Engineer: The surface our nanobody covers is a strand and loop near the end of the target chain, with a neighboring helix and part of an early strand. The target is an orotidine 5'-phosphate decarboxylase (HUMPS family) from Oenococcus oeni, possibly just one domain of it.

Target sequence: MKLQAAIDRRSLQETIELAKKLDPIIDIVEIGTSAIKDFGFAALKNLKSEFHHAEILFDIKTNDEGDYEFKSGYKAGADILTVMGAMDLSTLKKTYQVSQDFHRDMFIDLMAMK

Starting binder: QVQLVESGGGLVQAGGSLRLSCAASGRTYLPVYMGWFRQAPGKERESVAAINIIDDSTHYADSVKGRFTISRDNSKNTVYLQMNSLKPEDTAVYYCAAKLSFRGVGEEYYEYWGQGTQVTVSS

Modelled complex:
Amino acid sequence: MKLQAAIDRRSLQETIELAKKLDPIIDIVEIGTSAIKDFGFAALKNLKSEFHHAEILFDIKTNDEGDYEFKSGYKAGADILTVMGAMDLSTLKKTYQVSQDFHRDMFIDLMAMK
Amino acid sequence: QVQLVESGGGLVQAGGSLRLSCAASGRTYLPVYMGWFRQAPGKERESVAAINIIDDSTHYADSVKGRFTISRDNSKNTVYLQMNSLKPEDTAVYYCAAKLSFRGVGEEYYEYWGQGTQVTVSS
Repeated sequence: MKLQAAIDRRSLQETIELAKKLDPIIDIVEIGTSAIKDFGFAALKNLKSEFHHAEILFDIKTNDEGDYEFKSGYKAGADILTVMGAMDLSTLKKTYQVSQDFHRDMFIDLMAMK
Repeated sequence: QVQLVESGGGLVQAGGSLRLSCAASGRTYLPVYMGWFRQAPGKERESVAAINIIDDSTHYADSVKGRFTISRDNSKNTVYLQMNSLKPEDTAVYYCAAKLSFRGVGEEYYEYWGQGTQVTVSS
């Protein structure tokens, strides 16, 4: 079982510092959706180079534009990106194809739809 | 954290049928692969069947091909194993397992496991 911890709703400096502290301890460091929106990929792009153990997950919760969003997130250093669980498979297939092209990973986020 | 709950096990006569269900729940992620494994007394756990949730491709152990069918419910996060033409050698604890990642093959890549459900096939 992989251990995952989420960092969200903190300053950029606090997010980077906490992520680096968690790196040797857990398997997945998640940068939360609010943090991604607050900072953008540009501010986070160097974080991966500071990691020695954990994978980085950016919880971007893609619901469309999966091709663009996944390419951008992987280029910014994510090992794992999230896509919203959808009844329509087209977005899942697009994000899956991008993840395979980059040799990176994706998780499908469950969202209460009803 | 994904939680898996199996149901549908029981006692059945040889030649009979059972349908196992596995519901994945929790507030986190939809598994991208779900599968069934089984362990008979004194044996190593073995893969039985798996399904890719995105493209619905399936994989089966040779010992169950043509008799077992894995499927899923699109509207519910649930996977089924239809077991037909059951034999005494199918007697085992059946485990549902889930992978969040498309990477890796084999049992060691399944992160989440159910508690198991007993299937007993009498002669």

Analyst: Every structure and outcome here is computed, and none has been verified experimentally. Numbering runs sequentially along each chain, with no antibody scheme. Each round is compared with the incumbent, the best design so far.

Engineer: Binder Tyr29, in CDR1, hydrogen-bonds to target Gln4 and rests against Phe107 and Ile108. Give me a call on Y29I: keep, cut, or indifferent?

Analyst: Cut; predicted binding worsens. No reliable pose emerges, so there are no new contacts to read. Isoleucine stays hydrophobic, but probably misses the ring's reach and the hydroxyl's hydrogen bonding.

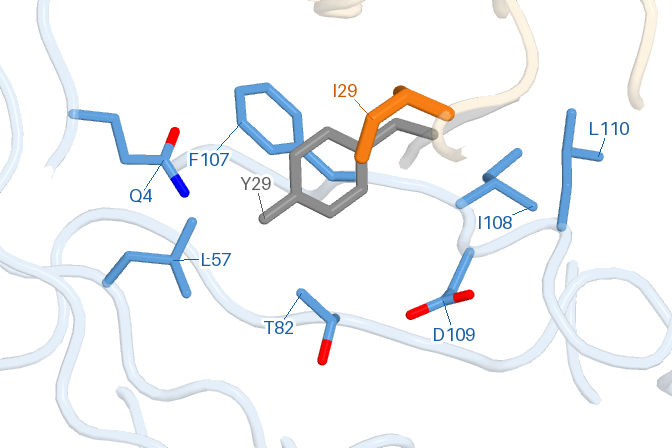
Y29I near target Gln4, Phe107 and Ile108, with the old side chain gray, the new one orange and target residues blue. Only one of the repeated predictions is pictured each time, with dashes for its possible hydrogen bonds; the text counts only contacts that most of the models share.

Engineer: Binder Arg103, in CDR3, lies against target Asp105. Would the binder bind better or worse after Y29V/R103Y?

Analyst: Much worse, the prediction says, and its placement is uncertain. Valine cannot make the bond to target Gln4, and a positive charge beside Asp105 disappears. Either could matter.

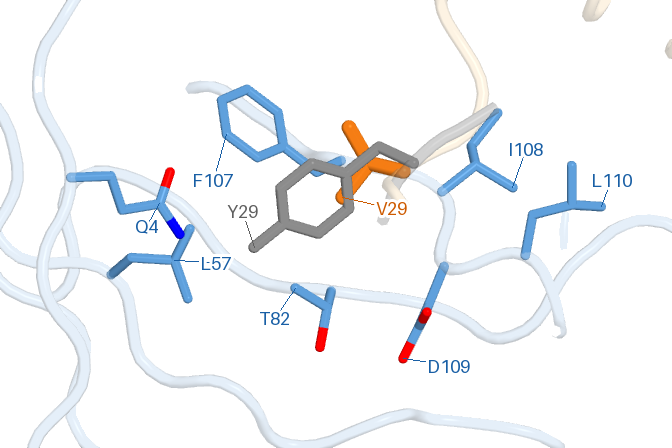
Y29V beside target Gln4, Phe107 and Ile108.

Engineer: True or false: relative to the incumbent, Y29V alone, replacing that same Gln4-bonded tyrosine, would favor binding.

Analyst: False; it is predicted to disfavor binding, again without a dependable pose. A short, branched side chain seems a poor substitute. The drop is smaller than with the pair, suggesting that R103Y added harm.

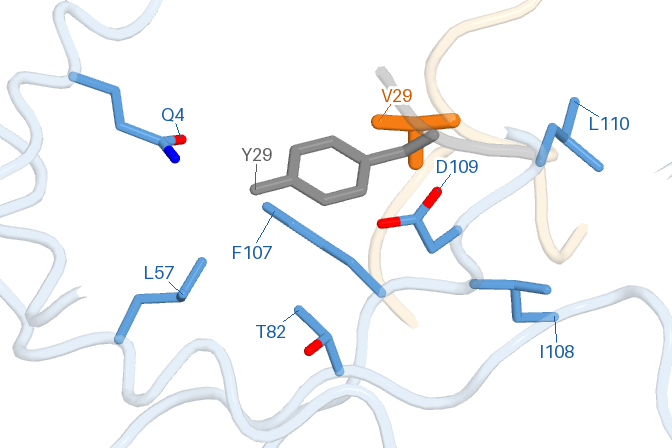
Y29V with target Gln4, Phe107 and Ile108 around it.

Engineer: Binder Tyr112, in CDR3, has no lasting target contact. Quick sanity check on changing it along with Tyr29, as Y29S/Y112R: gain, loss, or wash?

Analyst: A large predicted loss, with the pose unresolved. Serine has a hydroxyl but is probably too short to deliver it to target Gln4. The arginine's share is unknown.

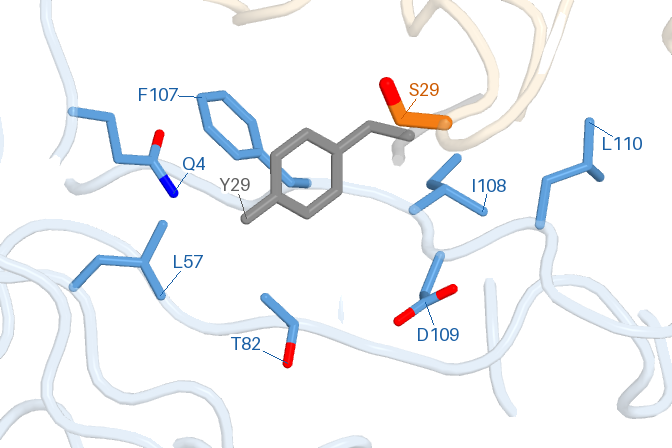
Y29S near target Gln4, Phe107 and Ile108.

Engineer: At those same two tyrosines, does Y29F/Y112H weaken binding?

Analyst: Yes, in the prediction it does, and the binder finds no trustworthy position. Phenylalanine keeps the ring but lacks the hydroxyl, which hints that the bond to target Gln4 matters. Y112H could also contribute.

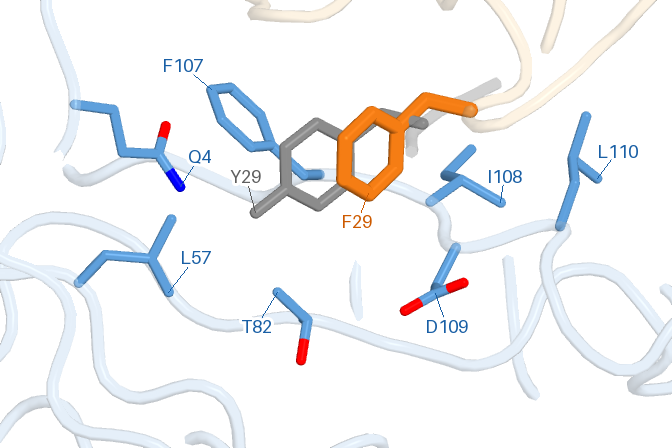
Y29F facing target Gln4, Phe107 and Ile108.

Engineer: Binder Leu30, in CDR1, makes a backbone-to-backbone hydrogen bond with target Ile108 and touches Ile108 and Leu110. Keep, cut, or indifferent on L30Y?

Analyst: Keep; predicted binding improves, and this becomes the incumbent. Tyr30 preserves those contacts and also reaches target Met113, while binder Asn52 gains a hydrogen bond to target Tyr96. The larger ring probably covers more of this hydrophobic patch.

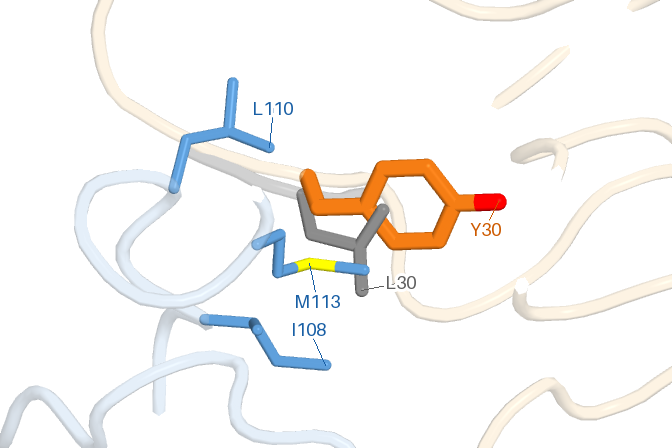
L30Y beside target Ile108, Leu110 and Met113.

Engineer: In CDR3, binder Leu100 leans on target Phe107. Binder Arg103 touches target Asp105 and now hydrogen-bonds to the backbone of target His103. Better or worse after L100A/R103F?

Analyst: Far worse, as modelled, with no settled pose. Alanine offers target Phe107 little surface, and phenylalanine has neither arginine's charge nor its side-chain hydrogen bonding. Both are plausible costs, but they aren't separated.

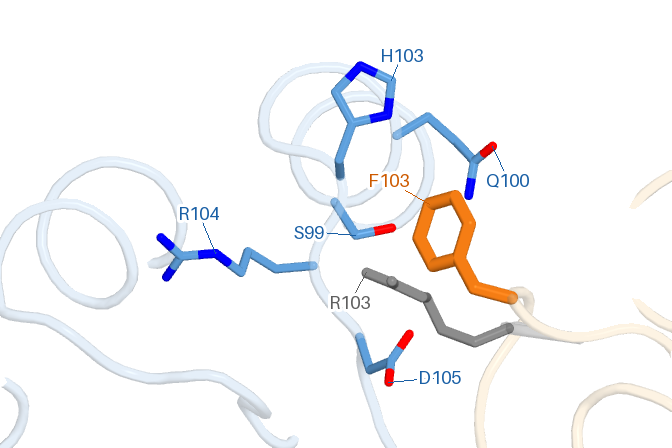
R103F near target His103, Arg104 and Asp105.

Engineer: True or false: L100P, replacing only the leucine against target Phe107, would favor binding.

Analyst: False; the prediction disfavors it. Pro100 only grazes target Met106 and Phe107. Proline restricts the backbone, and in this version of the loop it may be unable to settle against the aromatic ring.

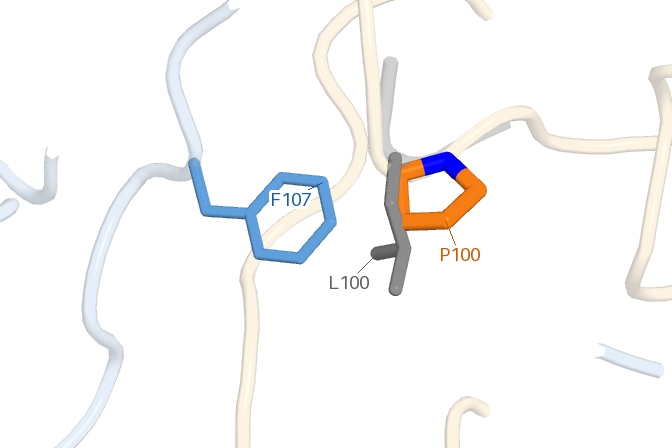
L100P next to target Phe107.

Engineer: In the incumbent, binder Tyr29 bonds to target Gln4 and contacts Phe107. Is Y29H a gain, loss, or wash?

Analyst: A predicted loss, and the pose is unreliable. Histidine is aromatic and can hydrogen-bond, but it is shorter and more polar. I infer that the site wants tyrosine's particular shape and reach.

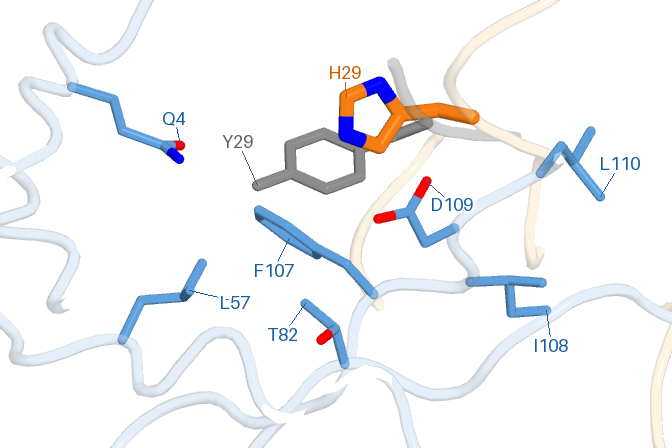
Y29H near target Gln4 and Phe107.

Engineer: Binder Thr28, in CDR1, shares a backbone hydrogen bond with target Leu110, and binder Ser101, in CDR3, hydrogen-bonds to target Asp105. Does T28G/S101G weaken binding?

Analyst: No, it is predicted to strengthen it, so both join the incumbent. Gly28 only brushes target Leu110, and Gly101 skims Asp105, Met106 and Phe107. Elsewhere, binder Val2 meets target Met113, binder Tyr29 meets target Asp109, and binder Arg103 gains a backbone hydrogen bond to Asp105. Glycine may let the loops settle better, though neither edit can take the credit alone.

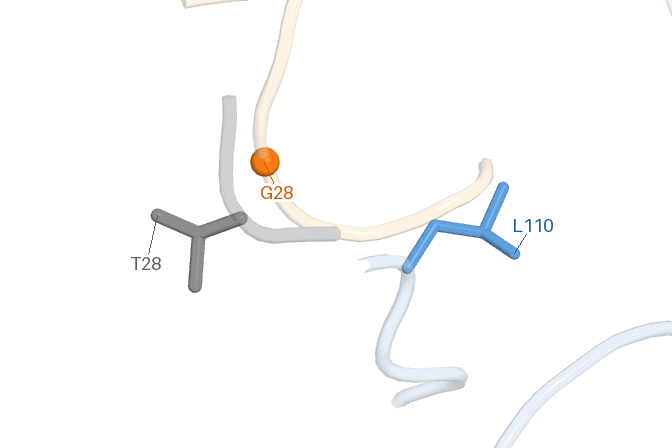
T28G beside target Leu110.

Engineer: Binder Asn52, in CDR2, bonds to target Tyr96, and Gly101 has just that light contact with target Asp105 through Phe107. What's your call on N52L/G101S?

Analyst: Cut; computed binding worsens. Leu52 hardly reaches target Tyr96. Ser101 recovers its bond to Asp105 and binder Tyr29 presses against Gln4, but binder Arg103 loses its backbone bond to Asp105. That trade, the missing bond to Tyr96, or both may explain it.

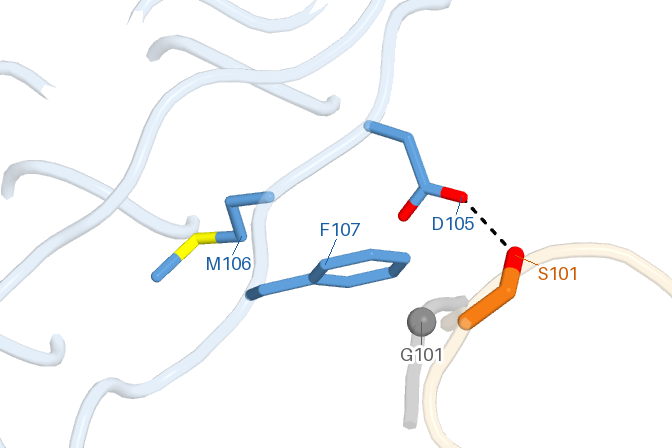
G101S alongside target Asp105, Met106 and Phe107.

Engineer: Binder Tyr29 now bonds to target Gln4 and touches Phe107 and Asp109, while binder Leu100 also contacts Phe107. Better or worse after Y29F/L100Y?

Analyst: Much worse, by prediction, leaving no credible pose. The hydroxyl at binder position 29 is gone again, and a bulky tyrosine at 100 might crowd target Phe107. I can't apportion the effect.

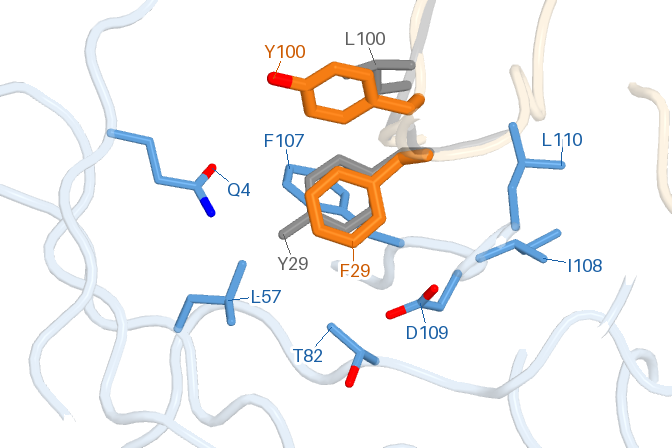
Y29F/L100Y near target Gln4, Phe107 and Asp109.

Engineer: Binder Leu100 still sits against target Phe107. True or false: relative to the present incumbent, L100P would favor binding.

Analyst: True, in this prediction, and it is carried forward. Pro100 now fits against target Phe107. Binder Arg27 contacts target Met111 and bonds to its backbone, and binder Glu111 meets target Met1, though binder Tyr29 loses Asp109. Only T28G/S101G distinguishes this from the earlier proline round. Perhaps neighboring Gly101 gives the loop the freedom to accommodate it.

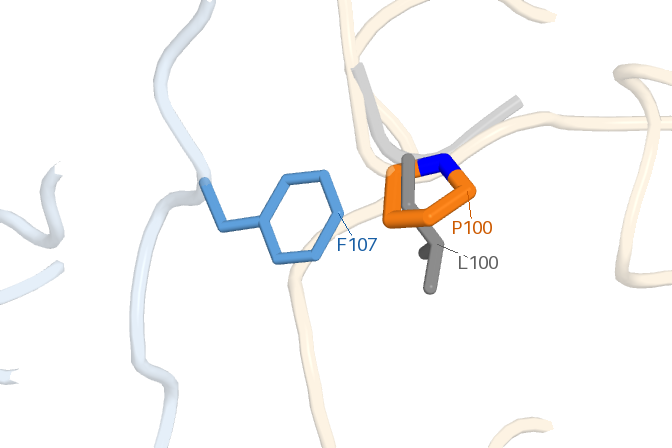
L100P beside target Phe107.

Engineer: Binder Asp55, in CDR2, makes only faint contact with target Tyr96. D55L: gain, loss, or wash?

Analyst: A modelled loss. Leu55 does lie against target Tyr96, but binder Asn52 loses its bond there and binder Ile54 moves from Tyr96 to Leu92. Binder Tyr30 also loses target Met113. The new hydrophobic contact seems to displace more useful ones.

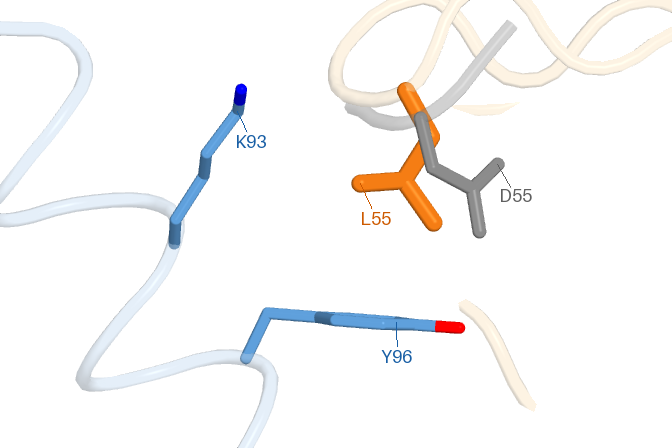
D55L near target Lys93 and Tyr96.

Engineer: Binder Tyr33, in CDR1, has no persistent target contact, and binder Tyr109, in CDR3, rests on target Lys2. Does Y33I/Y109N weaken binding?

Analyst: No, predicted binding strengthens, and the incumbent takes both. Ile33 also stays off the target, Asn109 scarcely meets Lys2, and binder Tyr29 regains target Asp109. These contacts don't really explain the gain or show which edit supplies it.

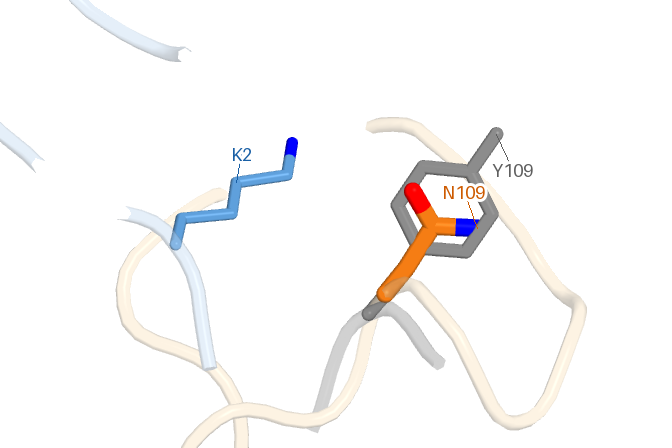
Y109N next to target Lys2.

Engineer: Binder Glu111, in CDR3, touches target Met1 and Lys2 and hydrogen-bonds to the Lys2 backbone. Keep, cut, or indifferent on E111Y?

Analyst: Cut; predicted binding worsens sharply. Tyr111 makes a backbone bond with target Lys2, contacts Lys2, Ile28 and Phe107, and hydrogen-bonds to Glu55. But the pose shifts: binder Val2 and Tyr30 leave target Met113, and binder Gly26 loses its backbone bond to it. The ring's local gains probably cost the grip on that loop, and a favorable charge near Lys2 goes too.

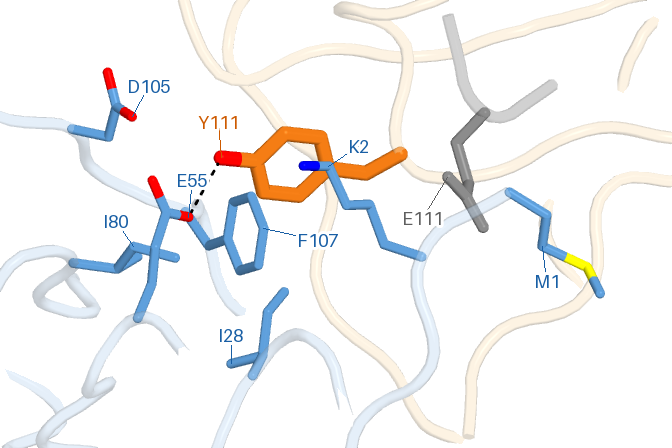
E111Y among target Met1, Lys2, Ile28, Glu55 and Phe107.

Engineer: Which design comes out best overall?

Analyst: The one carrying T28G/L30Y/Y33I/L100P/S101G/Y109N. It is predicted to bind far better than the start, with a confidently modelled interface.

Its sequence: QVQLVESGGGLVQAGGSLRLSCAASGRGYYPVIMGWFRQAPGKERESVAAINIIDDSTHYADSVKGRFTISRDNSKNTVYLQMNSLKPEDTAVYYCAAKPGFRGVGEENYEYWGQGTQVTVSS

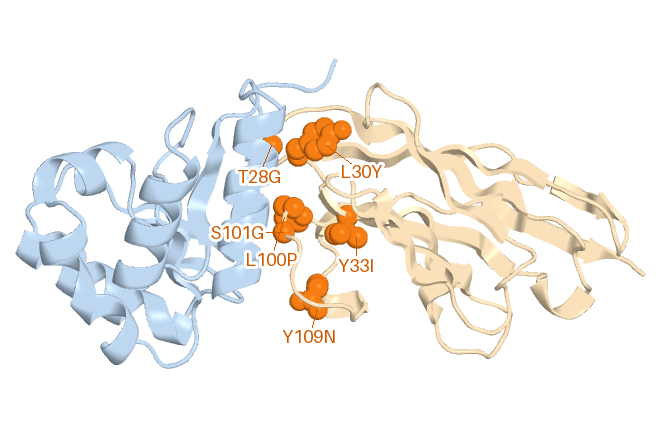
The whole final complex, with the target pale blue, the binder pale orange and side chains that differ from the start as orange spheres.

Engineer: So what does this target want from a binder?

Analyst: The predictions favor a CDR1 that follows the target's strand and loop, with backbone bonds from binder Tyr30, Gly28 and Gly26 to target Ile108, Leu110 and Met113, respectively. They favor tyrosine at binder position 29 for target Gln4 and Phe107, and a large aromatic at 30 for the hydrophobic patch that includes Met113.

In CDR2, they favor polar Asn52 and Asp55, both bonded to target Tyr96 in the final model, with hydrophobic Ile54 against target Leu92 and Tyr96. In CDR3, the favored arrangement has Pro100 on target Phe107, Phe102 against target Tyr96 and Met106, Arg103 along target His103 to Asp105, and Glu111 beside target Met1 and Lys2. The proline is favored only with the glycines at binder positions 28 and 101 in place.

On this evidence, avoid replacing binder Tyr29, be wary of aromatics in place of Arg103, and don't add leucine at 55 or tyrosine at 111, where new contacts come at the expense of the hold on target Met113.